Editing a minibinder against a Paenibacillus HK97 gp10 family protein

The target is an HK97 gp10 family phage protein from Paenibacillus, or possibly one domain of it. Its site combines a largely hydrophobic helical surface with an exposed strand edge.

Target sequence: MQVKTQQDLIKFLQKLNQPIAKALSDDVARTVKQTMKEKVKEEVYDVYEPTMYSRTGVLGSEESMKSELINETTLVVENVRSDGDRNVAEVVESGQNYQFGFEYAGVPRPFTEATREELRNTGAHKAAMYKGLKSQGITLK

Starting minibinder, 78 residues: GEFEFDIDDFLDGEFDEEEVREVREELMRAADSDEDDEDVRIIISSLIRKLLELLVKYLGIDVTTPGRLRFKPPSLFQ

Predicted starting complex, target first:
């Protein structure tokens, strides 16, 4: 039976996509970009022998980071810094395909994994989601 | 496309036994309510809040490619 109750629940859940999307796009995305900035500093810039990409600071800049929603409620945050046709994040993370002349090629600088681990360990993305929902009048325990 | 929603399928395998029990108890309270729309709304509002708490607790993180992180809520919210 419960058809009316289940239909009402589905209707309310579908209306939540908007506040969820906003919290993801605003609060979660901001927190993730800040965490990625910190991890680029730690994994790339703070190494004693900086790469060409780390010296400009652009890789760790929020202007290099794009966020977008896919499927309404899935957030993607991506470092889109490029050098010609080459994605700089891919080069730095893997330690491969550096341009010629760089003597430390082959040393991975895994800032993306470090960002994931920091978020998992601290829960900062969850705290940001909570805050984003709360700012819209949705208070959770 | 259009996706069929089944709360029982959503609850299987994604949450702890205690969390599943809490949601099922709230769902059963909603199903046991009379046709009084106000009582149903109160129970559904409580259930929505619990489901959102689970969304926050189980907000997933994946590395899809270097430099790219993806954040997925539980399948109910997709």
């Amino acid at each position: 039976m419960q058809v009316k109750t289940q239909q009402d629940l589905i209707k309310f859940l579908q209306k939540l996509n908007q506040p969820i999307a906003k919290a993801l796009s605003d609060d979660v995305a901001r927190t993730v970009k800040q965490t990625m900035k910190e991890k680029v500093k730690e994994e790339v810039y703070d190494v004693y022998e900086p790469t060409m990409y780390s010296r400009t600071g652009v890789l760790g800049s929020e202007e290099s980071m794009k966020s977008e929603l896919i499927n309404e409620t899935t957030l993607v945050v991506e470092n889109v810094r490029s050098d010609g046709d080459r994605n700089v994040a891919e080069v730095v993370e893997s330690g491969q395909n550096y341009q010629f002349g760089f003597e430390y090629a082959g040393v991975p600088r895994p800032f993306t994994e470090a960002t994931r681990e920091e978020l998992r360990n601290t829960g900062a993305h969850k705290a940001a989601m909570y805050k984003g929902l709360k700012s819209q009048g949705i208070t959770l325990k | 496309g259009e996706f069929e929603f089944d709360i029982d399928d959503f609850l299987d395998g994604e949450f702890d036994e205690e969390e599943v029990r809490e949601v099922r108890e709230e769902l059963m309270r909603a199903a046991d309510s009379d046709e009084d729309d106000e009582d149903v709304r109160i129970i559904i509002s409580s259930l929505i809040r619990k489901l959102l708490e689970l969304l926050v607790k189980y907000l997933g993180i994946d590395v899809t490619t270097p430099g790219r992180l993806r954040f997925k809520p539980p399948s109910l919210f997709q």

The binder's second helix initially lies against target Leu9, Phe12, Leu13, Leu16, Ile20 and Met129, while its second strand pairs with target Leu75 and Val77. All structures and outcomes here are computed, with nothing measured. Each step edits the parent, the best design so far. Edited positions belong to the binder, and the residues they touch belong to the target.

Step 1. Val56Tyr/Val63Gly/Leu69Tyr/Leu76Trp alters widely spaced contacts. Val56 rests on Lys126 and Met129, Val63 on Thr112, Glu113 and Arg116, and Leu76 on Leu13. Leu69 pairs with Val77 and tucks against Thr112, Thr115 and Arg116. Computed binding goes down sharply, and no reliable pose emerges. Crowding by the aromatic rings and lost packing at position 63 are both plausible causes.

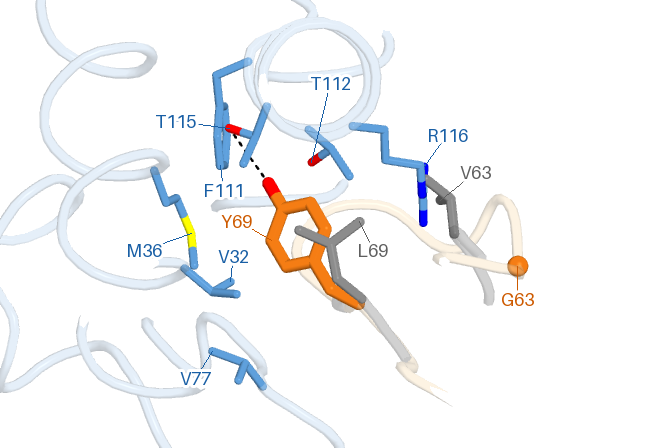
Leu69Tyr and Val63Gly near target Val77, Thr112 and Arg116, with old side chains gray, new ones orange and target residues blue. The close-ups each come from a single predicted structure, whose polar contacts are dashed; some don't hold up in repeat predictions, and the text doesn't count them.

Step 2. In Asp6Leu/Asp37Glu/Phe71Tyr/Phe77Trp, both loop aspartates start with little or no contact. Phe71 sits among Val32, Leu75, Leu119 and His125, while Phe77 touches Leu13 and Ile20 and makes a backbone hydrogen bond to Thr73. The variant is predicted to bind worse. Tyr71 keeps the same neighbors, but Trp77 trades Ile20 and Thr73 for Asn17. The larger ring may fit poorly, or the tyrosine hydroxyl may be costly to bury.

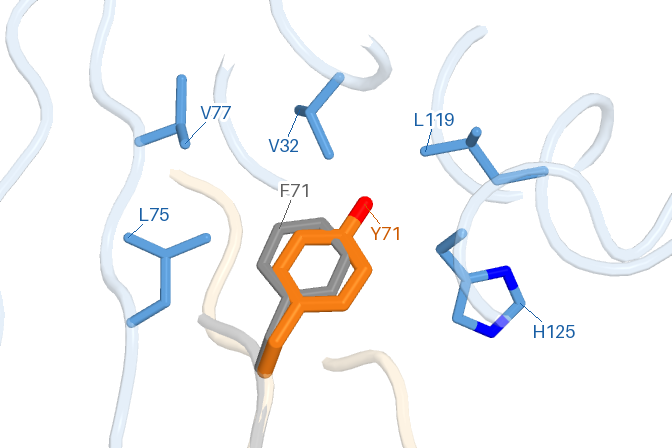
Phe71Tyr among target Val32, Leu75, Leu119 and His125.

Step 3. Gly67Tyr adds a side chain to a loop residue whose backbone hydrogen bonds to Asn79 and Thr112. The edit is predicted to be tolerated, with essentially no change, so the parent stays. Tyr67 lies against Glu90, Glu93 and Ser94 without those bonds, suggesting that new packing roughly offsets their loss.

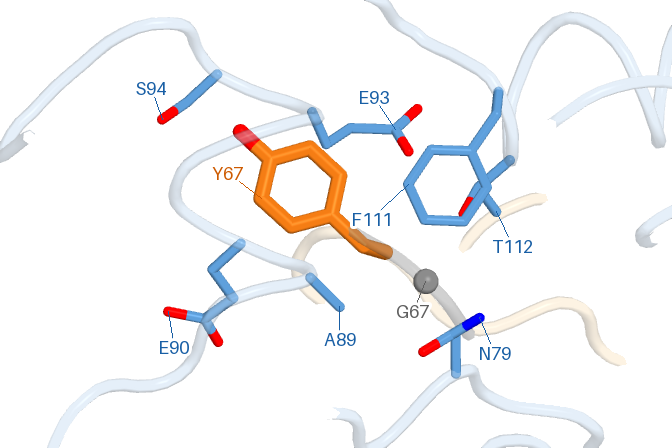
Gly67Tyr with target Asn79, Glu90, Glu93, Ser94 and Thr112.

Step 4. Next comes Arg49His/Leu59Ile/Val63Thr/Leu69Gln. Arg49 bonds to the Thr139 backbone, Leu59 touches Leu24, His125 and Met129, and Val63 and Leu69 share Thr112 and Arg116. Predicted affinity decreases greatly. His49 keeps its bond and Gln69 its strand pairing, but Ile59 and Thr63 only graze the target. Looser packing and a polar amide beside Val32 may both contribute, even though Gln69 gains a bond to the Thr112 backbone.

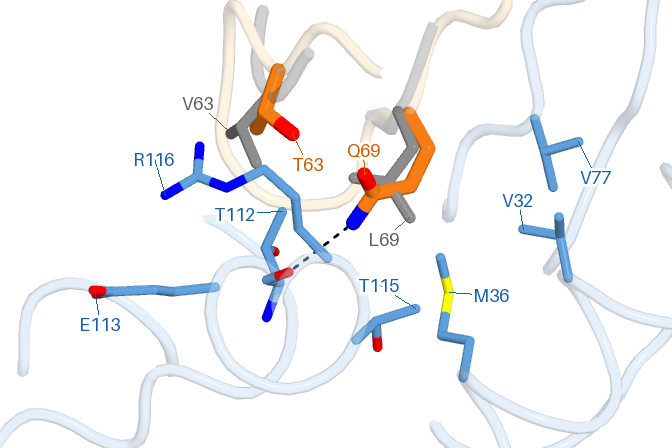
Leu69Gln and Val63Thr near target Val32, Val77, Thr112 and Arg116.

Step 5. Phe5His/Asp37Ile/Arg70Gly/Phe71Tyr replaces Phe5 on Ile10, the unengaged Asp37, Arg70 across Thr74 and Val76, and Phe71 in its pocket. The predicted effect is strongly negative. His5 has no lasting contact, Ile37 and Gly70 make only glancing ones, and Tyr71 again stays seated. Glycine may weaken the strand by removing packing and adding flexibility, though its share cannot be separated.

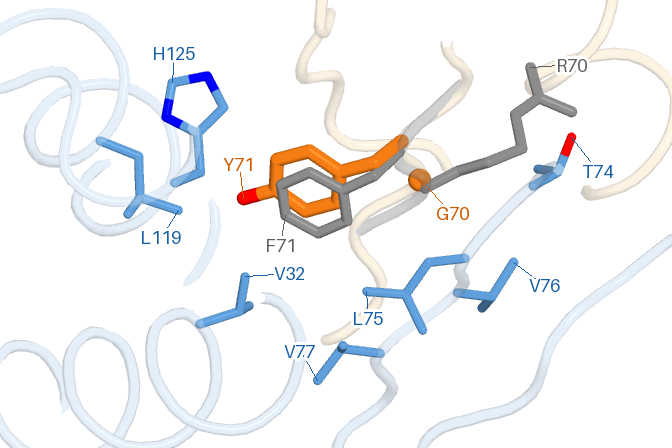
Phe71Tyr and Arg70Gly beside target Thr74, Leu75, Val76 and Leu119.

Step 6. Asp6Ser removes a charge from a binder loop that only brushes Gln6. Computed binding goes up, and this design becomes the parent. Ser6 has no steady partner, but binder Leu27 and Met28, in the first helix, now reach target Leu9 and Gln6, and binder Asp12 meets target Arg120. Some packing by binder Phe5, Ile44 and Ile48 is lost. The benefit appears indirect, perhaps reflecting how the binder settles onto the site.

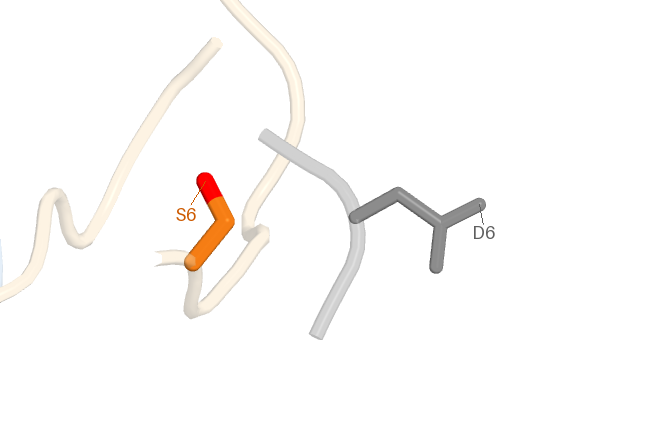
Asp6Ser, with the earlier binder laid onto the new pose and no target residue near enough to draw.

Step 7. Phe3Val/Leu69His/Lys72Pro/Phe77Val falls mostly near the binder's C terminus. Phe3 has no steady partner, Leu69 pairs with Val77, Lys72 skims Thr73 and Thr74, and Phe77 now covers Ile10, Leu13 and Gln14. The set is predicted to be very damaging, leaving the binder's placement uncertain. Proline may distort the second strand, and histidine may be too polar for position 69.

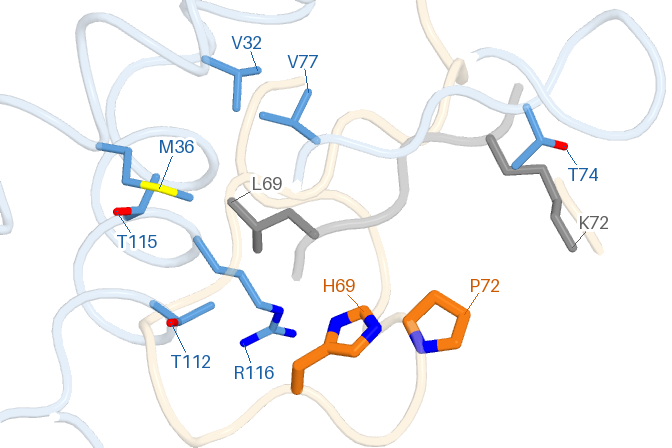
Leu69His and Lys72Pro laid onto the parent's pose, near target Thr74, Val77 and Thr112.

Step 8. Ala31Asp/Leu55Phe/Val56Phe/Ile61Thr changes nonpolar side chains: Ala31 on Leu9, Leu55 on Ile20, Val56 on Lys126 and Met129, and Ile61 on Arg116, Leu119 and His125. This design is predicted to bind far worse and has no dependable pose. Likely costs include a charge beside leucine, excess bulk along the second helix and a smaller, more polar residue in the first strand.

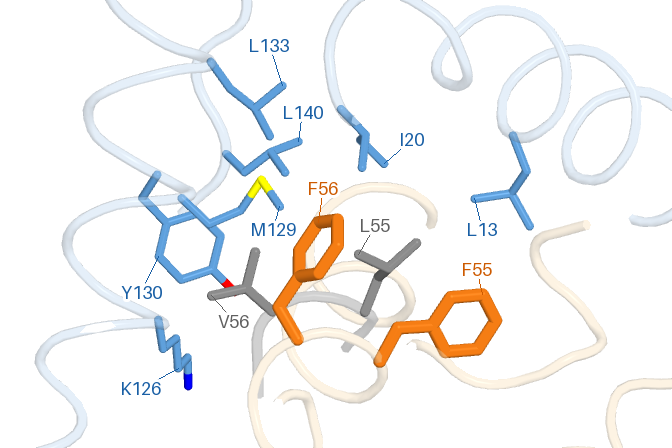
Val56Phe and Leu55Phe with target Ile20, Lys126, Met129 and Tyr130.

Step 9. Of the residues replaced in Glu2Val/Phe5Met/Ser45Glu/Phe77Met, only Phe77 steadily touches the target, at Ile10, Leu13 and Gln14. Predicted affinity increases, and all four edits join Ser6 in the parent. Met77 keeps Ile10 and Leu13, while the other three remain unengaged. Binder Ala31 gains target Gln6, and binder Ile48 regains target Leu9. Flexible methionine may suit this hydrophobic patch, but no single edit can be credited.

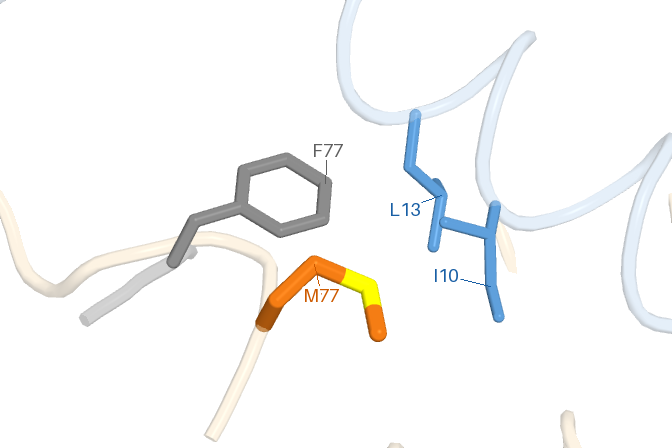
Phe77Met beside target Ile10 and Leu13, with the earlier binder laid onto the new pose.

Step 10. In Ile7Asn/Leu27Glu/Lys57Arg/Asp62His, the outgoing Leu27 covers Leu9 and Leu13, and the Lys57 backbone bonds to Lys126. Asp62 grazes Arg116, and Ile7 has no regular partner. Computed binding goes down steeply. Arg57 preserves the backbone bond, but Glu27 leaves the interface, and binder Met28 and Ala31 lose contacts too. A carboxylate facing leucines probably disfavors docking of the first helix, although the other edits may contribute.

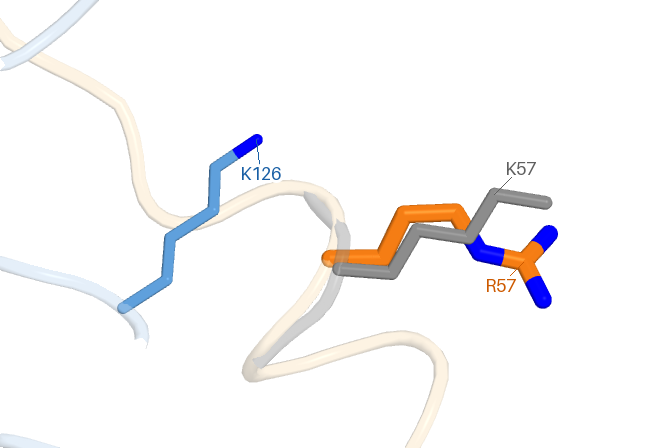
Lys57Arg beside target Lys126.

Step 11. Leu27Gly/Lys57Met/Gly67Met/Phe71Ala involves Leu27 on Leu9 and Leu13, Phe71 between Val32 and Leu119, and the backbone bonds from Lys57 to Lys126 and Gly67 to Asn79. The predicted effect is heavily negative. With no trustworthy pose, the explanation is tentative, but glycine and alanine would strip hydrophobic packing from two separate parts of the site.

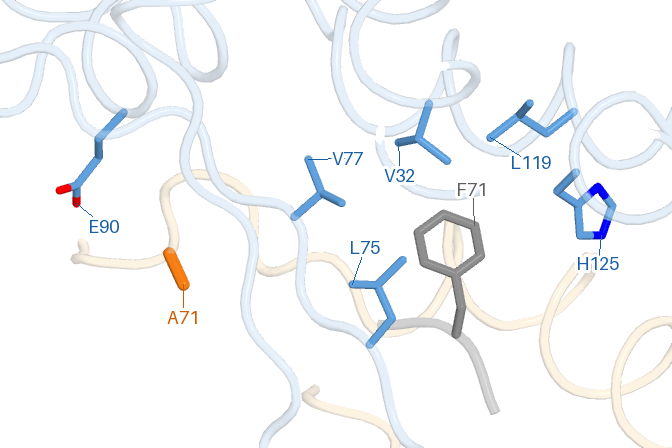
Phe71Ala laid onto the parent's pose, among target Val32, Leu75, Leu119 and His125.

Step 12. Leu52Lys/Gly67Ile/Leu69Phe/Arg70Phe edits Leu52, which lies on Leu16 and Leu140, and the stretch running along target Asn79, Val77 and Val76. Predicted affinity decreases markedly, and the binder cannot be placed reliably. Lysine would bring charge into a leucine patch, while branched isoleucine and the added rings might disturb the loop and strand pairing.

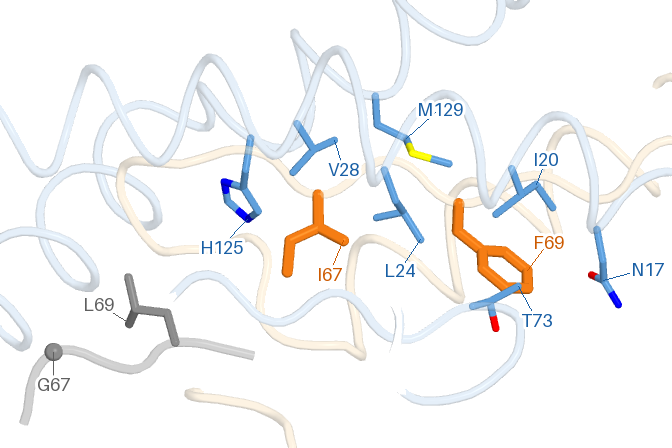
Leu69Phe and Gly67Ile laid onto the parent's pose, with target Ile20, Leu24, His125 and Met129.

Step 13. Met28Tyr/Asp32Thr/Ile48Tyr/Pro66Trp spans both helices and a loop. Met28 and Asp32 meet Gln6, Ile48 touches Leu9 and Phe12, and Pro66 rests on Glu90 and Glu93. The result is predicted to bind worse. Tyr28 and Thr32 reach Val3, Tyr48 moves to Leu16, and Trp66 adds Ser94. Binder Leu27 and Ala31 both lose target Leu9, suggesting that the extra bulk displaces useful helix packing.

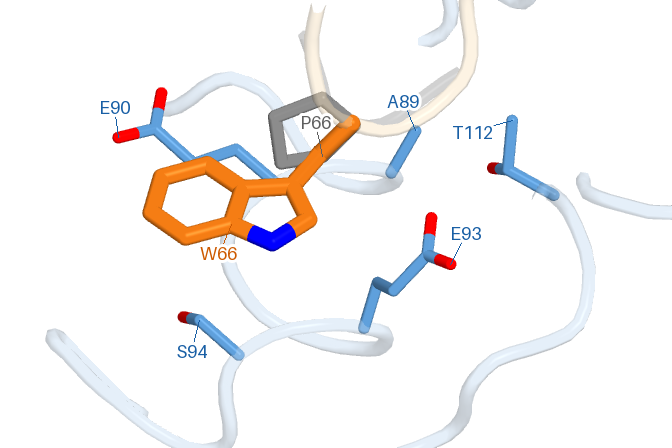
Pro66Trp near target Glu90, Glu93 and Ser94.

Step 14. Before Glu53Asp/Lys57Leu/Leu59Met/Pro66Leu, Glu53 reaches Leu140 and the Lys141 backbone, the Lys57 and Leu59 backbones bond to Lys126 and His125 respectively, and Pro66 touches Glu90 and Glu93. Computed binding goes down a long way. Asp53 switches to Tyr130, Met59 loses the His125 bond and Leu66 loses Glu93, while Leu57 keeps its bond. Aspartate may be too short to hold the target's C terminus, one of several possible costs.

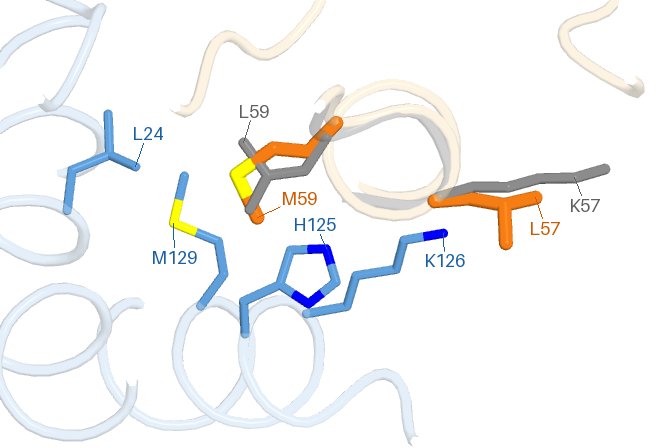
Leu59Met and Lys57Leu with target Leu24, His125, Lys126 and Met129.

Step 15. Leu69Lys changes only the strand residue that pairs with Val77 and nestles against Thr112 and Thr115. It is predicted to be severely damaging. Lys69 holds no steady contact, and the pose shifts, with binder Asp62 now pairing with target Leu75. The likely cause is the cost of burying a charge where leucine fits, which would also undo the local backbone pairing.

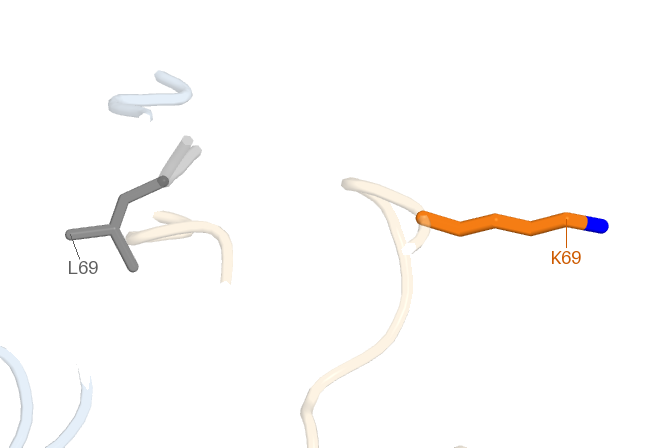
Leu69Lys, with the earlier binder laid onto the new pose and no target residue near enough to draw.

Step 16. Leu27Tyr/Leu59Phe/Thr65Gly/Arg68Ile replaces Leu27 on Leu9 and Leu13, Leu59 on His125 and Met129, Thr65 lightly against Thr112, and Arg68, which covers Val76 and forms a salt bridge with Glu78. Predicted affinity decreases sharply. Tyr27 bonds to Gln6 but loses Leu13, Phe59 trades His125 for Leu24, and Ile68 merely touches Glu78. The missing charge pair and rearranged packing may share the blame.

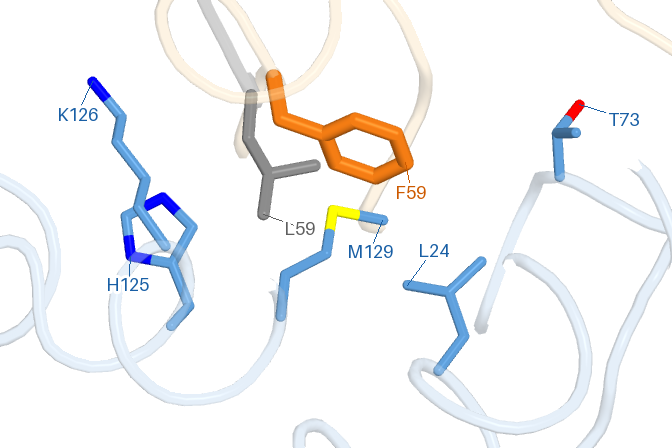
Leu59Phe near target Leu24, His125 and Met129.

The best design overall comes from step 9 and carries Glu2Val/Phe5Met/Asp6Ser/Ser45Glu/Phe77Met. It is predicted to bind far better than the start, with a confidently modelled interface.

Final sequence: GVFEMSIDDFLDGEFDEEEVREVREELMRAADSDEDDEDVRIIIESLIRKLLELLVKYLGIDVTTPGRLRFKPPSLMQ

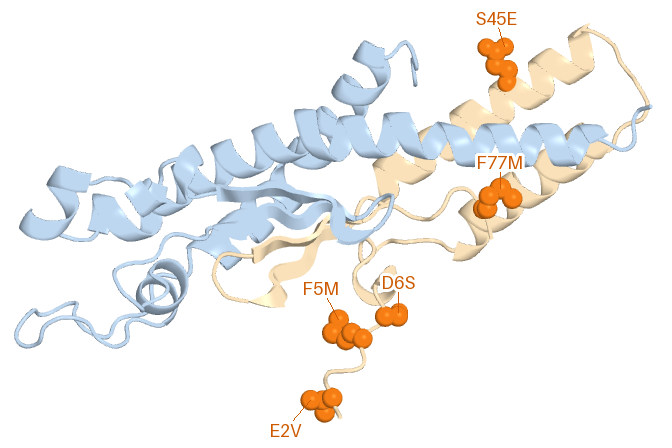
The final complex, with the target pale blue, the binder pale orange and side chains that differ from the start as orange spheres.

Against this target, the predictions favor moderately sized hydrophobic side chains on the helical surface. Binder Leu27, Met28, Ala31 and Ile48 gather around target Leu9, binder Leu76 and Met77 cover target Leu13, and binder Leu52, Leu55, Val56, Leu59, Ile61 and Val63 extend the packing. At the strand edge, they favor backbone pairing supported by binder Leu69 and Phe71, with the most direct evidence for leucine at 69. The retained polar contacts use long side chains: binder Arg68 against target Glu78, and binder Arg49 and Glu53 against the target's C-terminal backbone.

The predictions also favor serine over aspartate at binder position 6, outside the direct interface, and tolerate tyrosine at 67. They disfavor lysine at 69. Less certainly, because the edits come in groups, they disfavor charges at 27, 31 or 52, glycine or alanine in place of packing side chains, and several large rings added where aliphatic residues already fit.